# Editing a nanobody against an MpsC domain protein

The target is the Na+-translocating membrane potential-generating system MpsC domain-containing protein from Epulopiscium sp. Nele67-Bin004.

Target sequence: MKRNIKKVSKIVNELTMFLLEHQSTNIKVGVRNFDDKVVITAVAEDIEKMDIAVTNLKKSLSYPRTREIEEYCWELTGESETESGLAIVGSMVDEATIDYDETQLYVQLTRLIKK

Starting nanobody, numbered sequentially along the chain: QVQLQESGGGLVAAGGSLRLSCAASGNTDGIHKMGWYRQAPGKERELVASIIGSDFTYYADSVKGRFTISRDNAKNTVYLAMASLKPEDTAVYYCAARKLPGGVLKSVGTGIHIYWGQGTQVTVSS

Computed backbone of the complex, before any changes:
Amino acid sequence: MKRNIKKVSKIVNELTMFLLEHQSTNIKVGVRNFDDKVVITAVAEDIEKMDIAVTNLKKSLSYPRTREIEEYCWELTGESETESGLAIVGSMVDEATIDYDETQLYVQLTRLIKK
Amino acid sequence: QVQLQESGGGLVAAGGSLRLSCAASGNTDGIHKMGWYRQAPGKERELVASIIGSDFTYYADSVKGRFTISRDNAKNTVYLAMASLKPEDTAVYYCAARKLPGGVLKSVGTGIHIYWGQGTQVTVSS
Repeated sequence: MKRNIKKVSKIVNELTMFLLEHQSTNIKVGVRNFDDKVVITAVAEDIEKMDIAVTNLKKSLSYPRTREIEEYCWELTGESETESGLAIVGSMVDEATIDYDETQLYVQLTRLIKK
Repeated sequence: QVQLQESGGGLVAAGGSLRLSCAASGNTDGIHKMGWYRQAPGKERELVASIIGSDFTYYADSVKGRFTISRDNAKNTVYLAMASLKPEDTAVYYCAARKLPGGVLKSVGTGIHIYWGQGTQVTVSS
């Protein structure tokens, strides 16, 4: 069963697409697997309209993760190659932290792994 | 809490070099970014260089090609190698560390704490 791997990959894809759509010229994404969680980090430079980007991230990432919402969003677009936007990302993560200044945007996402 | 200890400042002739060091100690979990700021007399503090992780770097235009930031792997120590120094580089240089909030569910865009060192004087004589 590869569903968790697919969900992590979808998070990375959608976050990367978001950063590229905001005209970033330099992006680094990291994924760290632990027994009980996956931590995904992204750092980007040259974000166009940083205030708008951060506002969109905050809105999409602020919703609580619940099993019902996560499964609903996944069934709508999770295995689709069509862009799903940041809403599906928010439904799959438990913690999200954003740090930014005029030059860089940093995002850290944590997905807790439950059996 | 995080404590930052700087070293390596001093007086140097124009064209010379210095290497600043900053070691972080205390509760350092969650530090994602370290960097150097400087403040010349009568001016606002400005970002000089920063590093996320071990290799994602930023440099102000005024120091590109002359300054190099690095971070020792598995250590909470950041370095600033300064070369081809100019009198306009004269300032107090401050180490900074930015720490993510811990133990907060979906703490989007809040709780980032910035720790500052005491500063070290760099003086470049003409």

Every binding verdict here is a prediction, with structures and outcomes alike computed rather than measured.

## Serine 50 to aspartate, threonine 57 to isoleucine

Problem: Does this nanobody variant hold the target more tightly?

Solution: Seemingly not; its predicted grip loosens sharply. Both original CDR2 residues only graze target Gln104. The variant has no reliable modelled pose, so contacts cannot explain the loss. The starting design remains the incumbent, the best so far.

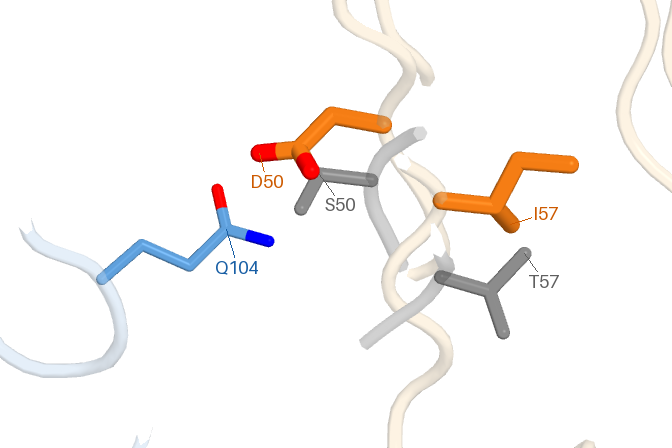
Serine 50 to aspartate and threonine 57 to isoleucine near target Gln104, with old side chains gray, new ones orange and target residues blue. In every panel, a dashed line is a polar contact in that particular model; the text goes by what most predictions agree on, which may be fewer bonds.

## Lysine 33 to arginine, isoleucine 112 to threonine

Problem: Is binding impaired by these edits?

Solution: Yes, predicted binding is severely impaired. In the incumbent, Lys33 forms a salt bridge with target Asp101 and a hydrogen bond with Gln104, while binder Ile112 rests against target Asp99. The variant cannot be placed confidently. Arginine may fit poorly despite keeping the charge, but either edit could be responsible.

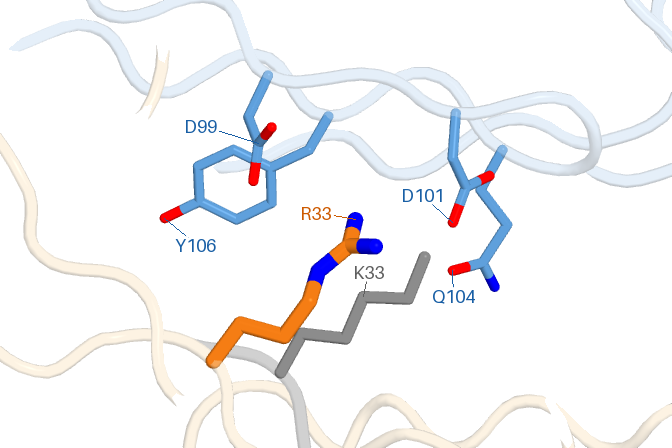
Lysine 33 to arginine near target Asp101 and Gln104.

## Histidine 32 to tyrosine, phenylalanine 56 to tyrosine

Problem: Do these edits make a better binder?

Solution: Yes, by prediction they do, and both carry forward. Binder Tyr32 keeps histidine's contacts with target Asp99 and Tyr106. Binder Tyr56 still lies against target Lys28 and Val43 and adds hydrogen bonds to Asn26 and Glu45. Its hydroxyl plausibly suits these polar neighbours, though neither edit is tested alone.

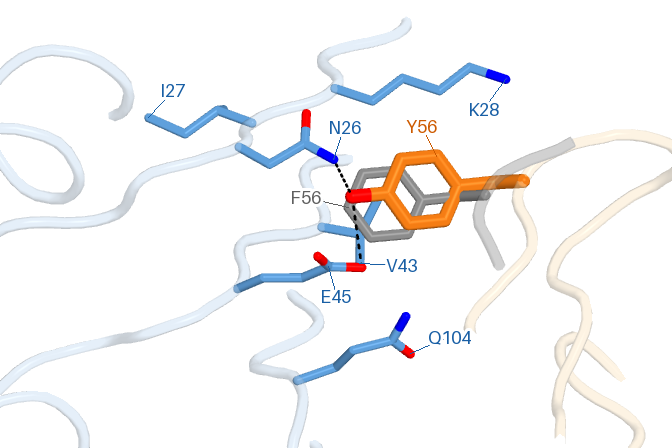
Phenylalanine 56 to tyrosine near target Asn26, Lys28, Val43 and Glu45.

## Threonine 110 to valine, isoleucine 112 to alanine

Problem: Does this variant grip more tightly than the incumbent?

Solution: Seemingly yes; its modelled grip tightens, and it becomes the incumbent. Binder Thr110 has no stable contact, whereas valine nestles against target Lys58 and Ile98, whose hydrocarbon portions suit a nonpolar partner. Binder Ala112 still touches target Asp99 and now hydrogen-bonds to it through the backbone, perhaps because a smaller side chain allows a closer approach.

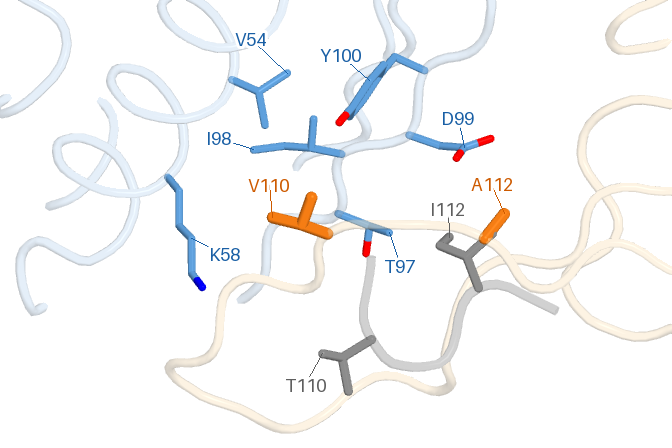
Threonine 110 to valine and isoleucine 112 to alanine near target Lys58, Ile98 and Asp99.

## Isoleucine 52 to methionine, valine 110 to glutamine

Problem: Does binding suffer from these edits?

Solution: Yes, predicted binding suffers greatly. Methionine keeps isoleucine's contacts with target Val43 and Tyr106, but polar glutamine leaves target Lys58 and only skims Ile98. The salt bridge from binder Asp55 to target Lys28 also disappears. Lost nonpolar packing is a likely contributor.

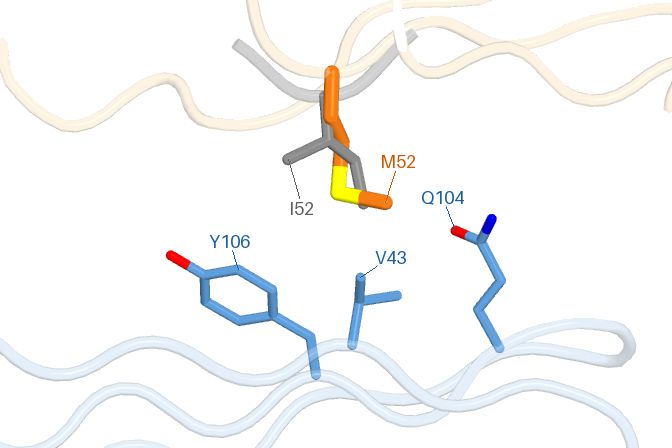
Isoleucine 52 to methionine near target Val43 and Tyr106.

## Aspartate 55 to glycine, tyrosine 56 to glycine

Problem: Is this variant a better binder?

Solution: No, it is predicted to be far worse. Aspartate's salt bridge to target Lys28 vanishes, along with tyrosine's packing against target Lys28 and Val43 and its hydrogen bond to Glu45. The glycines make no lasting contact and may also loosen CDR2.

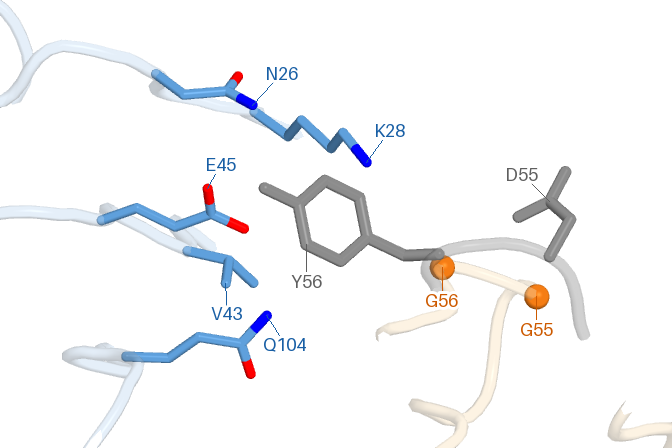
Aspartate 55 to glycine and tyrosine 56 to glycine near target Lys28, Val43 and Glu45.

## Tyrosine 56 to proline, glycine 109 to glutamate

Problem: Do these edits tighten the nanobody's hold?

Solution: Seemingly not; the computed hold loosens. Proline merely brushes target Lys28, giving up tyrosine's packing and hydrogen bonding. Binder Glu109 preserves the backbone hydrogen bonds with target Ala96 and Ile98, so the missing aromatic ring is the likelier cause.

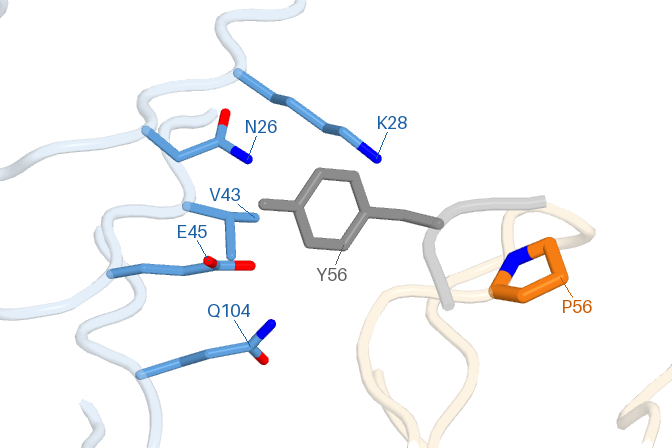
Tyrosine 56 to proline near target Lys28, Val43 and Glu45.

## Glycine 102 to proline, glycine 109 to alanine

Problem: Is binding impaired in this variant?

Solution: Not at all; predicted binding is enhanced, and both edits join the incumbent. Binder Pro102 makes no persistent contact, where glycine grazes target Glu95. Binder Ala109 keeps the backbone bonds to target Ala96 and Ile98. Contacts do not explain the gain; replacing flexible glycines may steady CDR3.

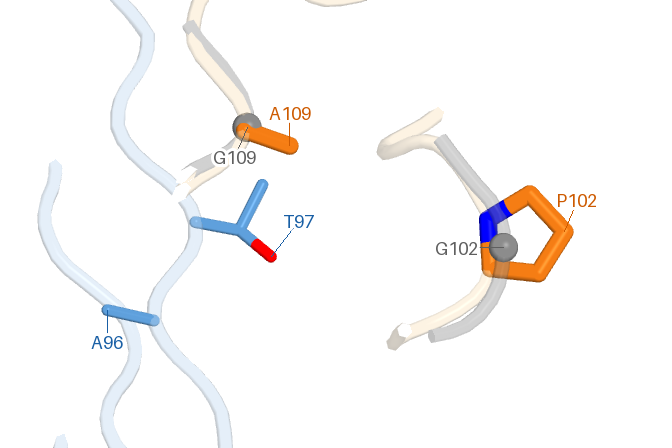
Glycine 102 to proline and glycine 109 to alanine, with target Ala96 and Thr97.

## Valine 104 to alanine, serine 107 to asparagine

Problem: Do these edits improve the binder?

Solution: No, it is predicted to be about the same, so the incumbent stays. Alanine, like valine, hardly reaches target Asp94 and Glu95. Asparagine loses serine's backbone hydrogen bond with target Ala96, apparently at little cost.

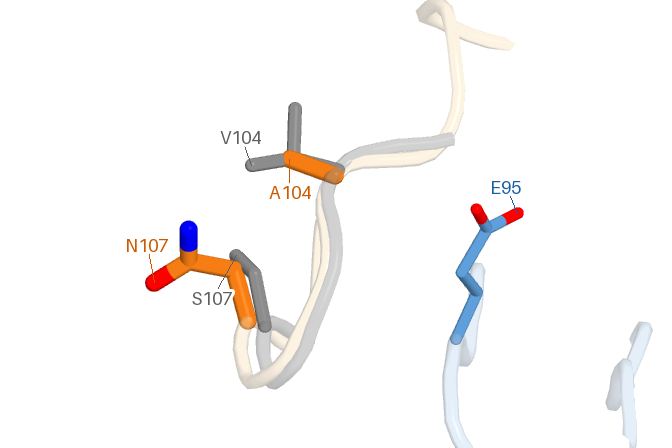
Valine 104 to alanine and serine 107 to asparagine near target Glu95.

## Glycine 103 to valine, lysine 106 to glycine

Problem: Does this variant hold on more firmly?

Solution: Seemingly not; its predicted grip stays similar, and neither edit is kept. Valine settles against target Glu95, which the original glycine only skims. Binder Gly106 retains lysine's backbone bond with target Asp94, suggesting that the side chain matters little here.

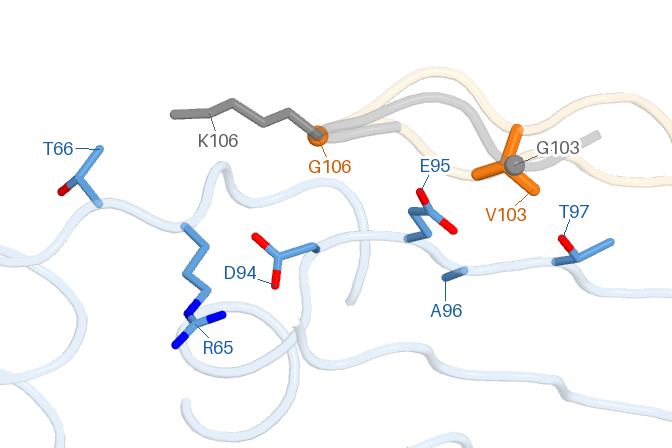
Glycine 103 to valine and lysine 106 to glycine near target Asp94 and Glu95.

## Valine 108 to aspartate, alanine 109 to lysine

Problem: Do these edits weaken binding?

Solution: Yes, modelled binding weakens. Binder Val108 sits between the target's helix (Lys58, Leu61, Ser62) and strand (Ala96, Ile98). Aspartate trades that packing for a hydrogen bond from its backbone to target Lys58. Binder residues 106, 107 and 109 all lose their backbone pairing. A charge in this largely nonpolar groove may dislodge the loop, though the new lysine could contribute.

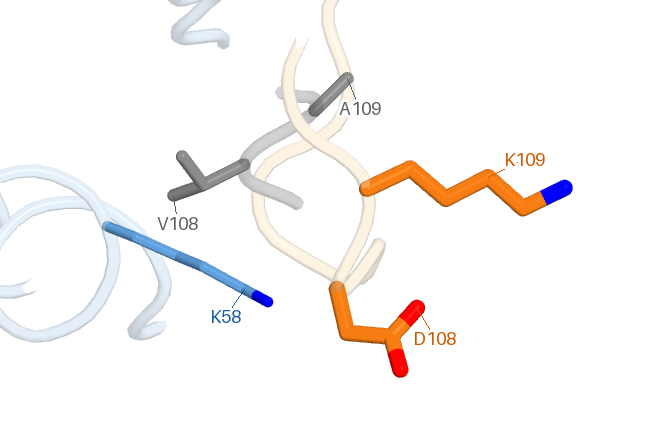
Valine 108 to aspartate and alanine 109 to lysine near target Lys58, with the old binder laid onto the new pose.

## Tyrosine 56 to arginine, leucine 100 to phenylalanine

Problem: Does this pair make a better binder?

Solution: No, a far worse one by prediction. Arginine swaps tyrosine's contacts for a hydrogen bond to target Thr41, and binder Asp55 loses its salt bridge. A positive charge may be unwelcome beside target Lys28. Phenylalanine keeps leucine's contacts with target Thr97 and Tyr106 and adds Ile98 and Asp99, but binder Pro101 leaves target Thr97.

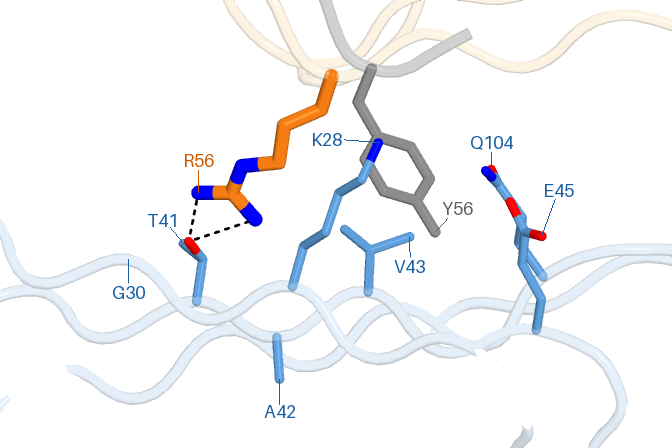
Tyrosine 56 to arginine near target Lys28, Thr41 and Glu45.

## Tyrosine 58 to threonine, leucine 100 to proline

Problem: Is binding harmed by these edits?

Solution: Yes, predicted binding falls steeply. Threonine exchanges packing against target Thr103 for a hydrogen bond to Gln104. Proline keeps contact with target Thr97 but loses Tyr106. Binder Tyr56, Pro101 and Ala112 also lose interactions, so proline's constrained backbone may disturb the wider fit.

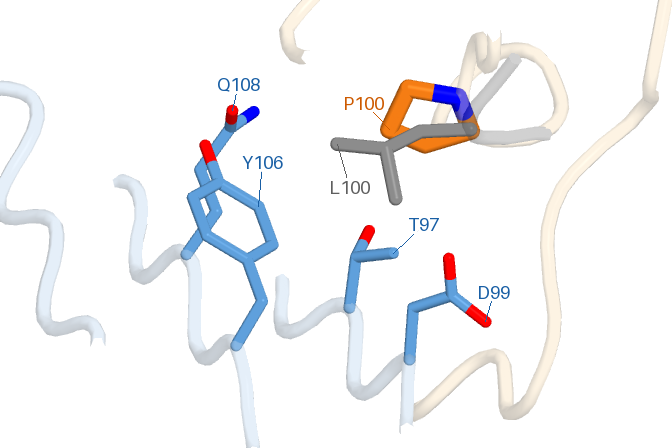
Leucine 100 to proline near target Thr97 and Tyr106.

## Tyrosine 56 to phenylalanine, arginine 98 to serine

Problem: Does this variant cling more tightly?

Solution: Seemingly not; its computed grip slackens. Phenylalanine preserves the ring's packing but cannot hydrogen-bond to target Asn26 and Glu45. Short, neutral serine loses arginine's salt bridge with target Asp99 and its bond to the target's Tyr100 backbone. Both polar losses may matter.

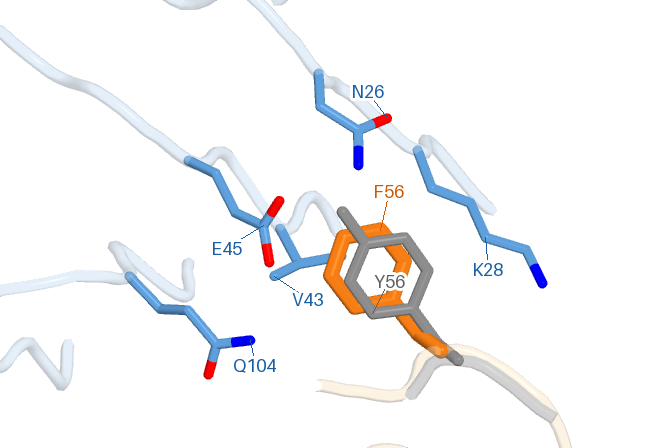
Tyrosine 56 to phenylalanine near target Asn26 and Glu45.

## Tyrosine 56 to leucine, tyrosine 58 to threonine

Problem: Is the binder better with these edits?

Solution: No, it is predicted to be worse. Of tyrosine's partners, leucine retains only target Lys28, which loses its salt bridge with binder Asp55. Threonine again trades target Thr103 for Gln104. Leucine probably cannot cover this strand surface as a flat ring does.

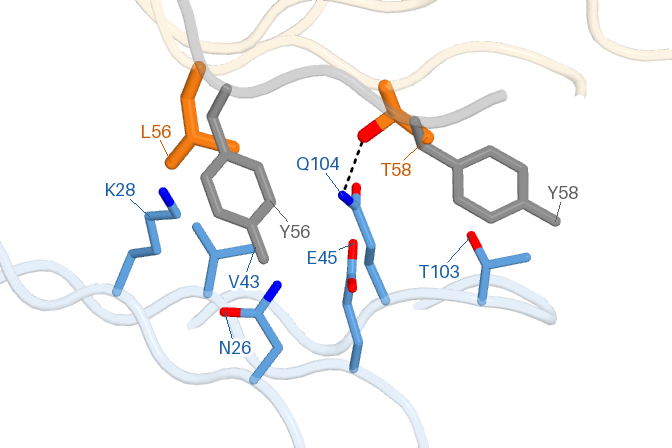
Tyrosine 56 to leucine and tyrosine 58 to threonine near target Lys28, Thr103 and Gln104.

## Isoleucine 52 to leucine, alanine 109 to leucine

Problem: Is binding impaired by this pair?

Solution: No, predicted binding is preserved, though the incumbent stays. Binder Leu52 meets target Val43 and Tyr106 as isoleucine does. Binder Leu109 maintains the backbone bonds and adds contact with target Thr97, suggesting room for a larger side chain without clear benefit.

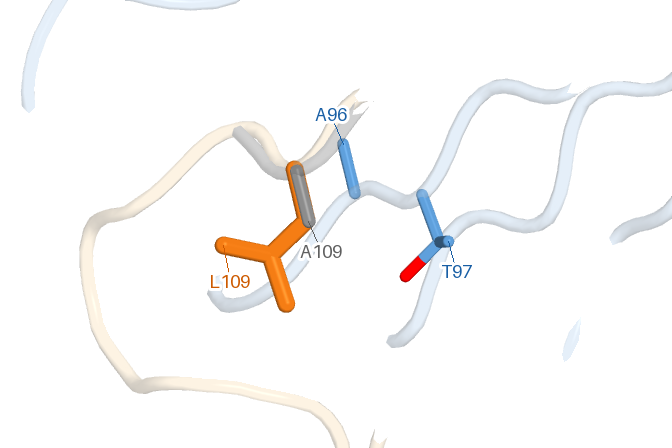
Alanine 109 to leucine near target Ala96 and Thr97.

## What this target wants

The best design is the last incumbent, predicted to bind far better than the start, with a confidently modelled interface. Its new residues are Tyr32, Tyr56, Pro102, Ala109, Val110 and Ala112.

Final sequence: QVQLQESGGGLVAAGGSLRLSCAASGNTDGIYKMGWYRQAPGKERELVASIIGSDYTYYADSVKGRFTISRDNAKNTVYLAMASLKPEDTAVYYCAARKLPPGVLKSVAVGAHIYWGQGTQVTVSS

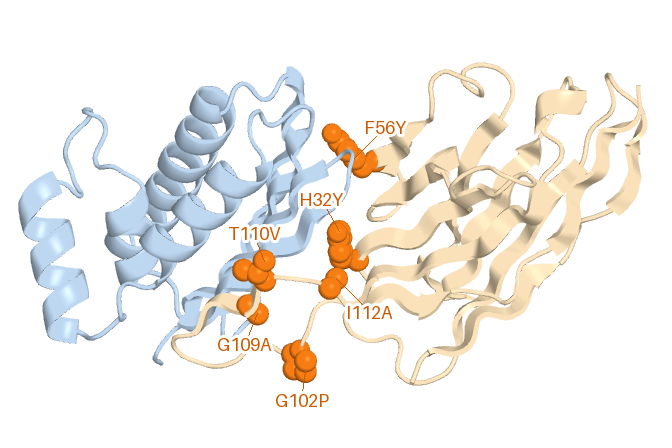
The final complex, with the target pale blue, the binder pale orange and side chains that differ from the start as orange spheres.

The predictions favor a CDR3 whose backbone, at positions 106, 107, 109 and 111, pairs with the target strand from Asp94 to Ile98. Nonpolar valines at binder positions 108 and 110 pack between that strand and the helix, and small alanines suit 109 and 112.

Elsewhere on the binder, they favor a hydroxyl-bearing aromatic ring at 56, tyrosines at 32 and 58, and branched nonpolar side chains at 52 and 100. They also favor complementary charges, with binder Lys33, Asp55 and Arg98 facing target Asp101, Lys28 and Asp99, respectively.

They disfavor charged or polar replacements at binder positions 108 and 110, proline at 100, losing Tyr56 and breaking the salt bridges. Because every variant pairs two edits, these single-position preferences remain inferences.